A proline, set in a strand beside a group of helices, was the landmark of this site on the putative pre-16S rRNA nuclease from Bradymonadales.

Target sequence: MAPASPYIGLDVGTKRIGVAKSDRSGKIAMPHETVDVGRRHAAAEQIAALIEESECHTVVVGWPLTLEGAEGRAVRRVEKFIERLEAALEQTDASPEIVPWDERLTTTAAETFLIGADVSRRRRKKVVDQIAASHILQGYLDSLSDSQ

Starting sequence of the 78-residue minibinder: MSKEEERSAKLALNVQAGLRNYYKENKEEVDPDEMLKDLKKLAKIQKKELKKIPGSEKYIRMLEKIAKEFEKEIRKNQ

This is the structural model for those sequences.
Amino acid sequence: MAPASPYIGLDVGTKRIGVAKSDRSGKIAMPHETVDVGRRHAAAEQIAALIEESECHTVVVGWPLTLEGAEGRAVRRVEKFIERLEAALEQTDASPEIVPWDERLTTTAAETFLIGADVSRRRRKKVVDQIAASHILQGYLDSLSDSQ
Amino acid sequence: MSKEEERSAKLALNVQAGLRNYYKENKEEVDPDEMLKDLKKLAKIQKKELKKIPGSEKYIRMLEKIAKEFEKEIRKNQ
Repeated sequence: MAPASPYIGLDVGTKRIGVAKSDRSGKIAMPHETVDVGRRHAAAEQIAALIEESECHTVVVGWPLTLEGAEGRAVRRVEKFIERLEAALEQTDASPEIVPWDERLTTTAAETFLIGADVSRRRRKKVVDQIAASHILQGYLDSLSDSQ
Repeated sequence: MSKEEERSAKLALNVQAGLRNYYKENKEEVDPDEMLKDLKKLAKIQKKELKKIPGSEKYIRMLEKIAKEFEKEIRKNQ
């Protein structure tokens, strides 16, 4: 039986892109790395290489709707990144499905754990940034279980 | 476990992984004793909260494994 491929989740920020990967069974998302946006195409090329190396078939991208459900400036940033990622992927053998996922879910629960442990405010912000992509990816993965 | 409870349990694992990634990226800037203190407090709180949820044993074991591996990594660099 061929091994299953991991899923990749992306949280596209202005300066950094959070990357999460699932286990190969597609059940649990974990933070993987952070990629600096850098030059216009550099991050997209790096992520396209990761997708190809991982043999990932599905890339879940956070869709930062406002709390009222509207699309704003953050969505435009994500759209531009996806265009660049698609262009970078054309230079590879990879052909993943790119799936937008609503990320209006709060990180309040993660912050609560960290506050309870007396983790400093600076460190809390860094940790929350590290898990944003995994939170997005986990939401998508959980939705797949709902359809079974 | 409810779907919300299971999501919470998975989030606990991700918070541990996020703290570990922060440490890996900032080893030269972080005090390992302070990081170990944060890890121990975090793991204790998360385990206590997970124990309130019937059926969470799998996640508690995963949490303990992740935290223990992270603790070993910190101590190895002291």

Every structure and every effect on binding below came from computation rather than experiment.

N14W was predicted to make the binder bind better than the starting design, which had no reliable placement on the target. From helix 1, the tryptophan hydrogen-bonded to the backbone of target A29 and lay against M30, P31, I131, S134, H135 and Q138. An indole offers a broad nonpolar face and a hydrogen-bond donor, which probably suited this groove between strand and helix. The variant became the best design so far.

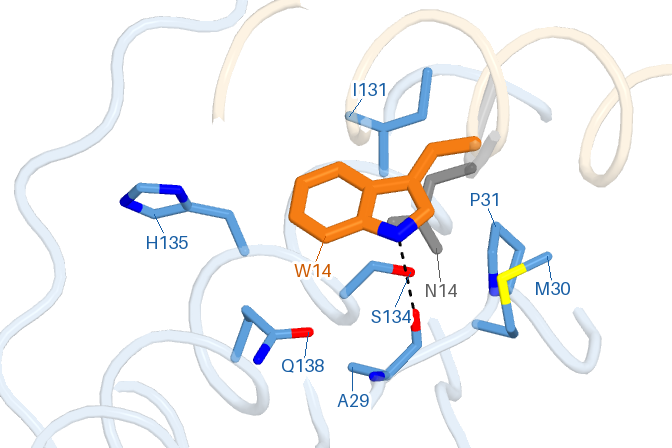
N14W among target A29, M30, P31, I131 and H135, with the old side chain gray, the new one orange and target residues blue. These views use one predicted model apiece and draw its polar contacts as dashes; the text counts only contacts that most of the models share.

As a result of W14R+E25Q, predicted affinity fell sharply, and the pair was dropped. The binder could no longer be placed with confidence. Its W14 had filled the groove, while its E25 had sat near the like charge of target E33. Trading the indole for a charged chain seemed the likelier cause, though this variant did not separate the mutations.

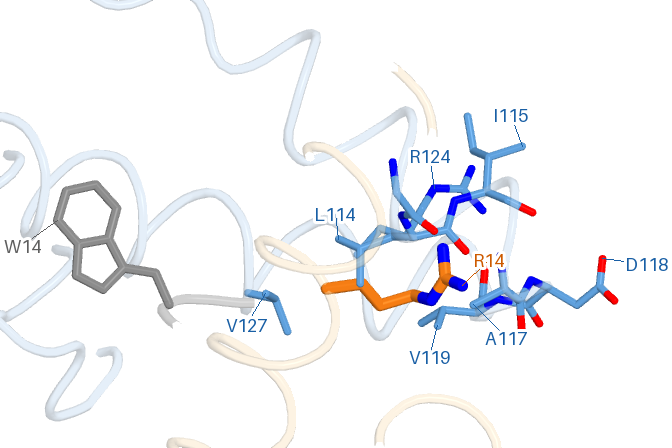
W14R overlaid on the earlier pose, with target F113, L114, R124 and V127.

Against the best design so far, Y22K+E25D+D38H was predicted to leave a poorer binder, and it was set aside. No dependable pose emerged. Binder Y22 had rested on target R123 and K126, and binder D38, in helix 2, had formed a salt bridge with R123. Adding a lysine and removing an acid plausibly clashed with this basic patch, while binder position 25 stayed negative.

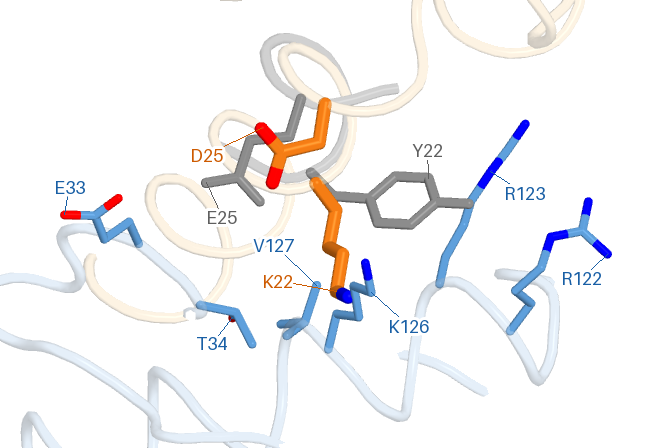
Y22K and E25D overlaid on the earlier pose, with target E33, R123 and K126.

The R7F form gripped the target about as tightly in the model and was not kept. Binder R7, early in helix 1, had only grazed target H135. The phenylalanine packed against that histidine, but the closer contact brought no evident benefit.

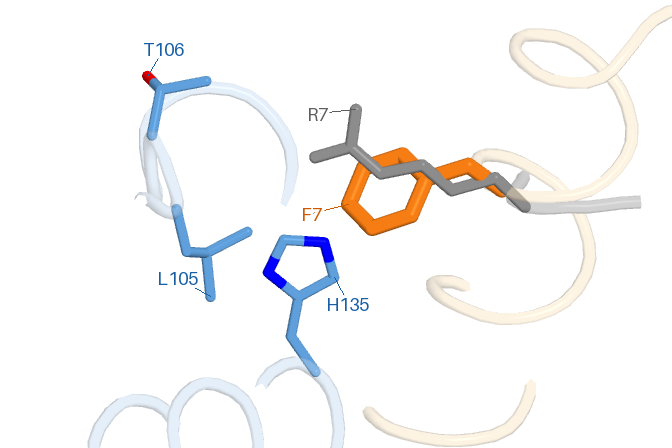
R7F beside target L105, T106 and H135.

Were V15L+E25M+N26H adopted, the target was expected to be held far more weakly, so the set was discarded. Binder V15 had nestled against target A110, L114 and I131, with binder E25 near target E33 and binder N26 brushing target K126. Without a trustworthy new pose, the loss could not be traced to any one mutation.

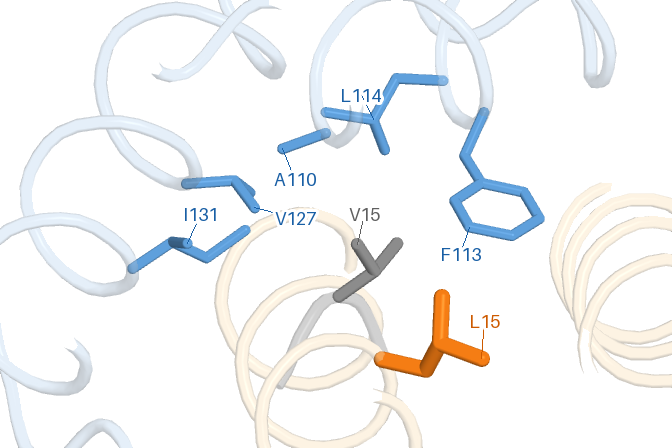
V15L overlaid on the earlier pose, with target A110, L114 and I131.

G18L+L19W made the computed binding far worse and was not carried forward. The placement became uncertain. In the middle of helix 1, binder G18 had lightly touched target P31, V127 and Q130, and binder L19 had leaned on target L114, V119 and V127. Enlarging both may have pushed the helix off the surface.

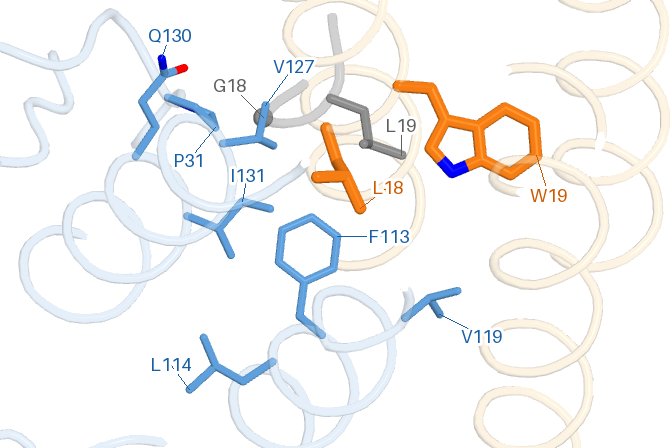
G18L and L19W with target P31, L114, V119, V127 and Q130.

With L11R+L42D+I45L, predicted affinity roughly held, and the best design so far stayed in place. Binder position 11 exchanged packing on target A109, A110 and F113 for a hydrogen bond to the T108 backbone. In helix 2, binder positions 42 and 45 lost their packing around target F113. The pose shifted, bringing binder V15 against target R124 and binder L19 and D38 against target R123, which perhaps offset the losses.

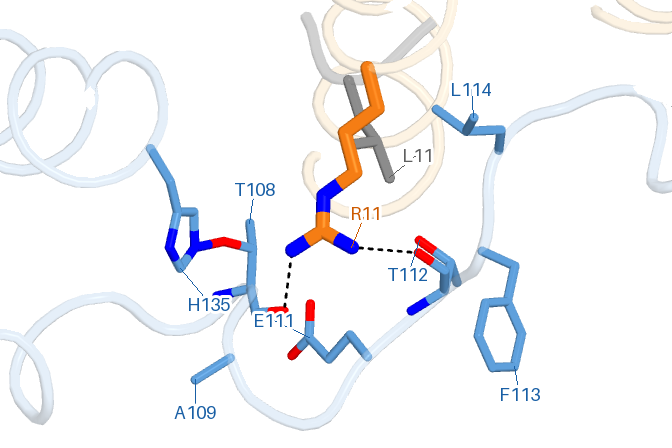
L11R near target T108, A109 and F113.

G18F was predicted to leave a far poorer binder than the best design so far and was rejected. No convincing pose remained. This mutation stood alone, so it suggested more directly that the space facing target P31, V127 and Q130 was too shallow for a bulky side chain.

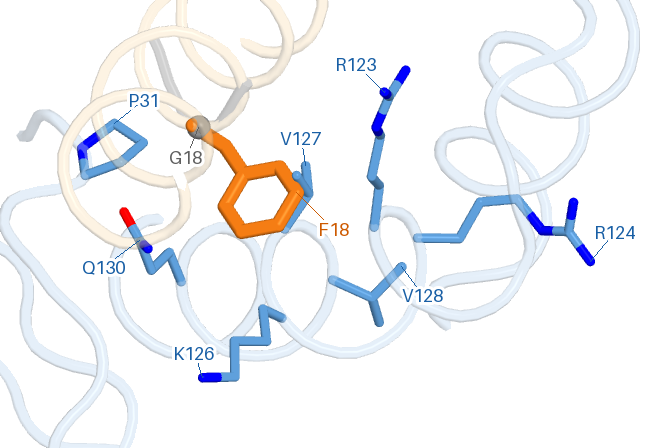
G18F overlaid on the earlier pose, with target P31, V127 and Q130.

The E25Q form was modelled as gripping about as tightly and was not retained. The glutamine removed the like charge near target E33 and hydrogen-bonded to the T34 backbone, while binder L11 lost contact with target F113. The repulsion was apparently minor, and the result pointed to W14R as the damaging half of W14R+E25Q.

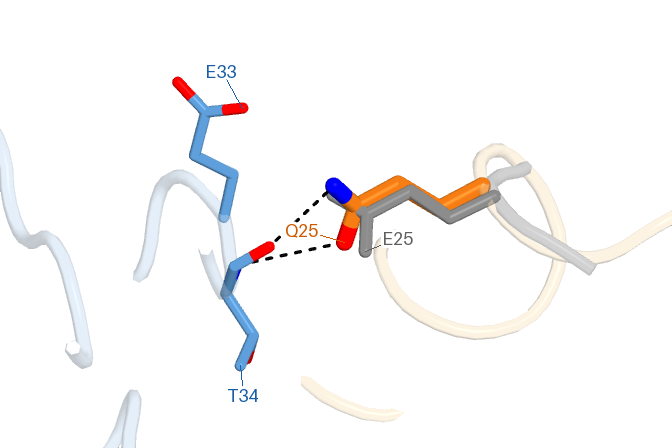
E25Q beside target E33 and T34.

Adopting W14L+E25Q was expected to loosen the hold on the target, and the pair was left out. Of the tryptophan's partners, the leucine kept only target M30 and S134, and it could not donate the hydrogen bond to A29. Binder Q25 bonded to target Q130, while binder N21 lost its bonds to target H32 and Q130. Gains elsewhere, including a salt bridge from binder K10 to target D142, did not compensate. Since E25Q alone was neutral, losing the indole was the probable cause.

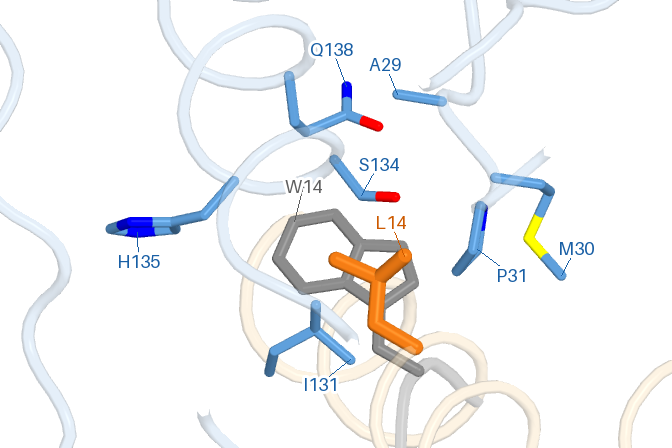
W14L among target A29, M30, P31 and S134.

N21H made the binder bind far worse in the prediction, so the asparagine stayed. Its amide had hydrogen-bonded to the backbone of target P31 and H32 and to Q130, tying binder helix 1 to both strand and helix. A histidine ring presumably could not reproduce that geometry, and the variant found no settled pose.

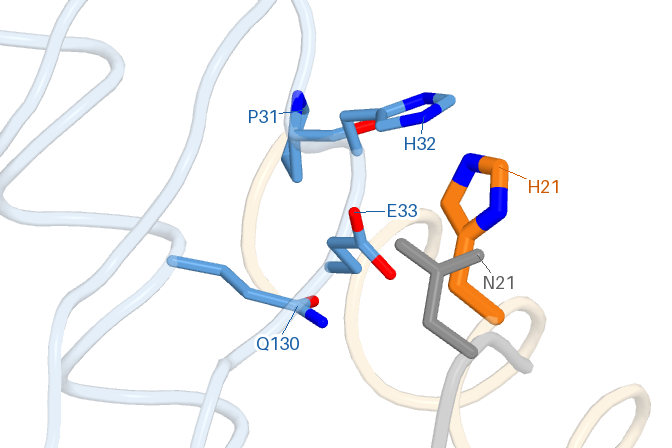
N21H with target P31, H32, E33 and Q130.

As a result of V15W+G18A, predicted affinity rose greatly, giving a new best design so far. Binder W15 kept the contact with target I131 and reached F113, G116 and V127. Binder A18 packed against target P31, V127 and Q130, which the glycine had only skimmed. A methyl group plausibly filled that shallow space, and alanine also favors a helix. Binder L19 gained target R123, while binder L11, K41 and L42 each gave up some packing. The credit could not be divided between the mutations.

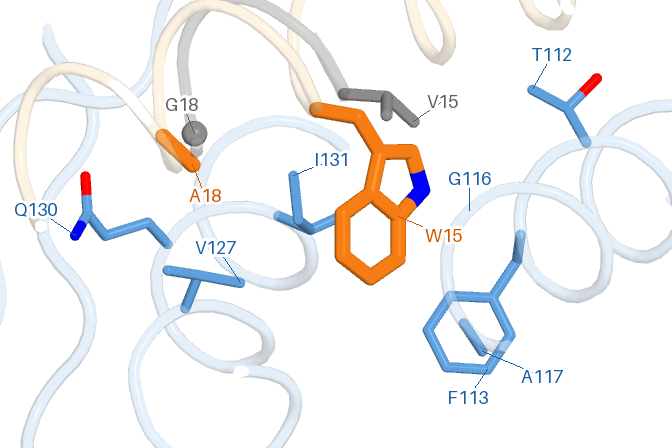
V15W and G18A with target F113, G116, V127, Q130 and I131.

Against that design, K10L+A17V+V30I was predicted to give a better binder, and all three were carried forward. The partners did not change: binder position 10 lay on target Q138, position 17 on target P31, and loop position 30 just reached target R123. More nonpolar surface may have helped, but the contacts did not explain the gain.

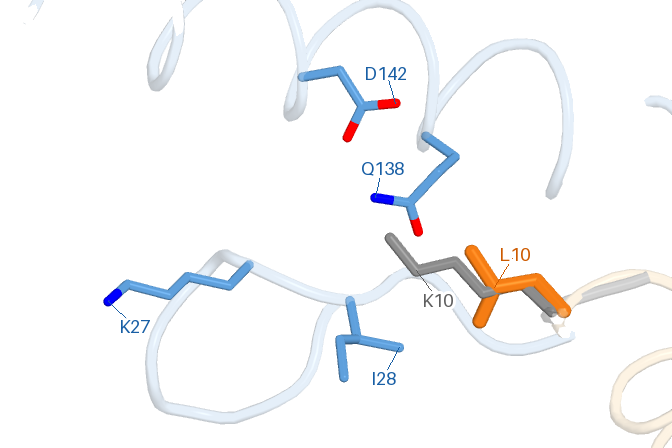
K10L near target K27, I28, Q138 and D142.

The W15L form gripped less tightly in the model, so the tryptophan remained. In the best design so far it spanned target F113, G116, A117, R124, V127 and I131, whereas the leucine met A110, F113, L114 and I131. Binder L19 and Y22 also lost target V127. Despite some new packing elsewhere, the larger ring seemed to cover this patch better.

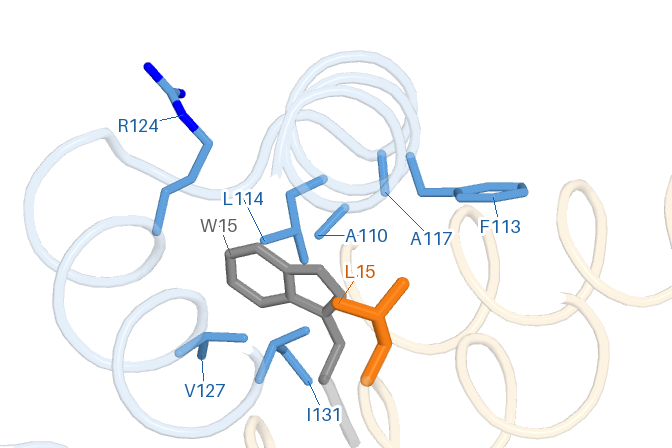
W15L among target A110, F113, L114, V127 and I131.

Were N26D adopted, the predicted hold on the target would be far weaker, and it was discarded. The variant could not be placed reliably. Binder N26, late in helix 1, had made no lasting contact with the target, so the contacts left this loss unexplained.

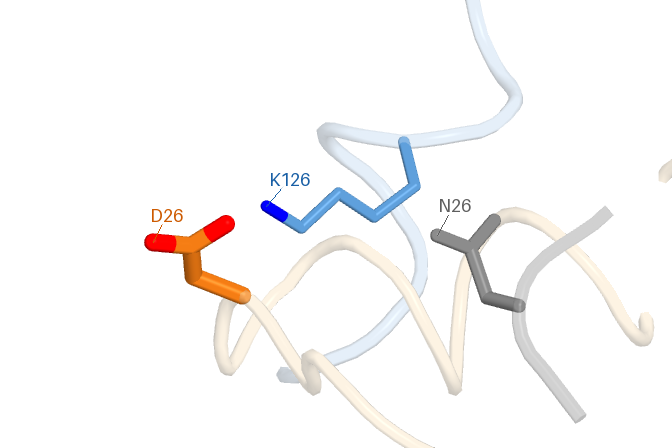
N26D overlaid on the earlier pose, with target K126.

Y22V+N26D made the computed binding worse and was not kept. In a shifted pose, binder V22 still met target R123, K126 and V127, and binder D26 formed a salt bridge with target K126. However, binder R7 lost its salt bridge to target E103, and binder W15 and E49 lost target R124 and I115, respectively. The local charge pair may not have repaid these more distant losses.

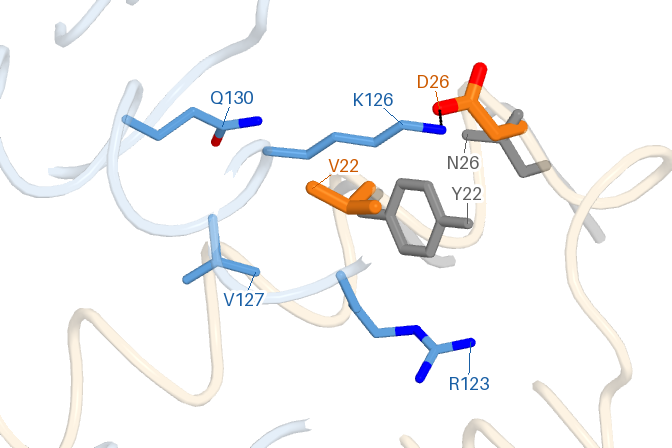
Y22V and N26D with target R123, K126, V127 and Q130.

With R7K, predicted affinity decreased, and the arginine stayed. By now binder R7 formed salt bridges with target E103 and D142, hydrogen-bonded to H135, and lay along H135 and Q138. The lysine kept the charge but hardly reached target E103 and H135, suggesting that the broad guanidinium group mattered. The neutral R7F result had come in an earlier design, where this network was absent.

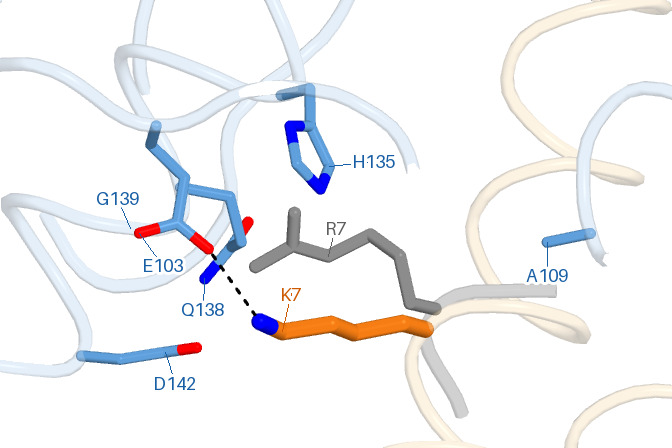
R7K among target E103, H135, Q138 and D142.

Against the best design so far, V17L+N21Y+K41R was predicted to leave a far poorer binder and was dropped. No credible pose was found. Binder V17 had rested on target P31, and binder K41 on target V119. Losing the hydrogen bonds of binder N21 was a likely cause, given N21H, although the other mutations could have contributed.

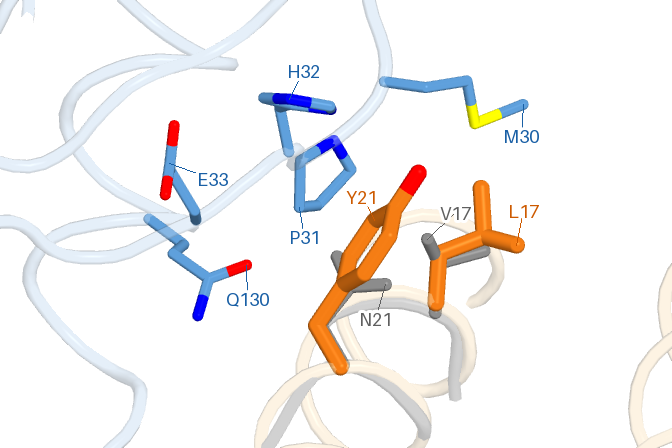
N21Y and V17L overlaid on the earlier pose, with target P31, H32 and Q130.

The A18S+Y22R+K41R form was modelled as gripping far less tightly and was rejected. The binder took a different pose. Its position 18 left target P31, V127 and Q130 and only grazed E111. Binder R22 lay on target I28 and Q138 and paired with D142, while binder R41 bonded to target H32. As with the variant containing Y22K, a positive charge may have been unwelcome beside target R123 and K126, but neither variant isolated it.

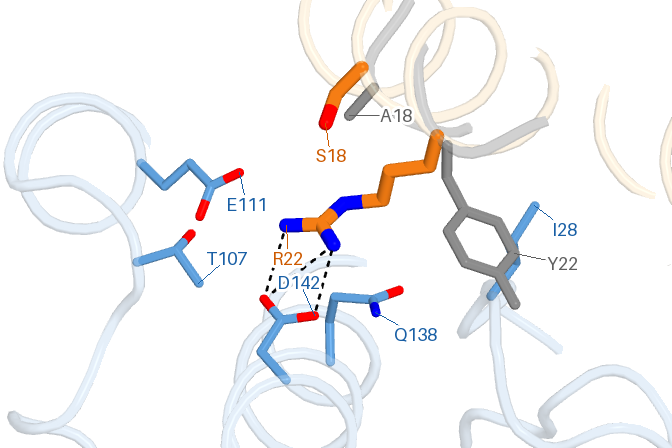
Y22R and A18S, with the old binder overlaid on the new pose and target I28, E111, Q138 and D142 drawn.

The best design overall carried K10L+N14W+V15W+A17V+G18A+V30I. It had a confidently modelled interface and was predicted to bind far better than the start.

Final sequence: MSKEEERSALLALWWQVALRNYYKENKEEIDPDEMLKDLKKLAKIQKKELKKIPGSEKYIRMLEKIAKEFEKEIRKNQ

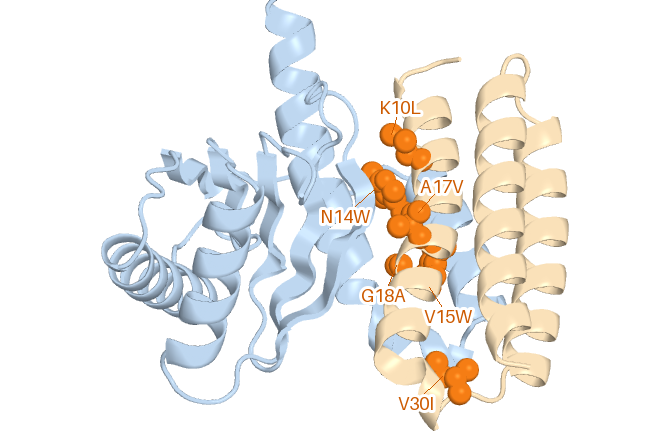
The whole final complex, with the target pale blue, the binder pale orange and side chains that differ from the start as orange spheres.

The predictions favored an interface carried by binder helix 1. They preferred tryptophan at position 14, in the groove by target P31 and H135, and another at 15, across target F113, V127 and I131. Binder position 18 suited a small residue such as alanine, position 21 an asparagine bonding to the target strand and Q130, and position 7, in the final setting, an arginine between target E103 and D142. Nonpolar residues at binder positions 10, 17 and 30 were favored as a set, and the best design kept Y22 and D38 against target R123. Binder positions 11, 25, 42 and 45 tolerated some change in an earlier design. The predictions argued against bulk at binder position 18, rings at 21, leucine in place of either tryptophan, arginine at 14, aspartate at 26 and, less certainly, a positive charge at 22.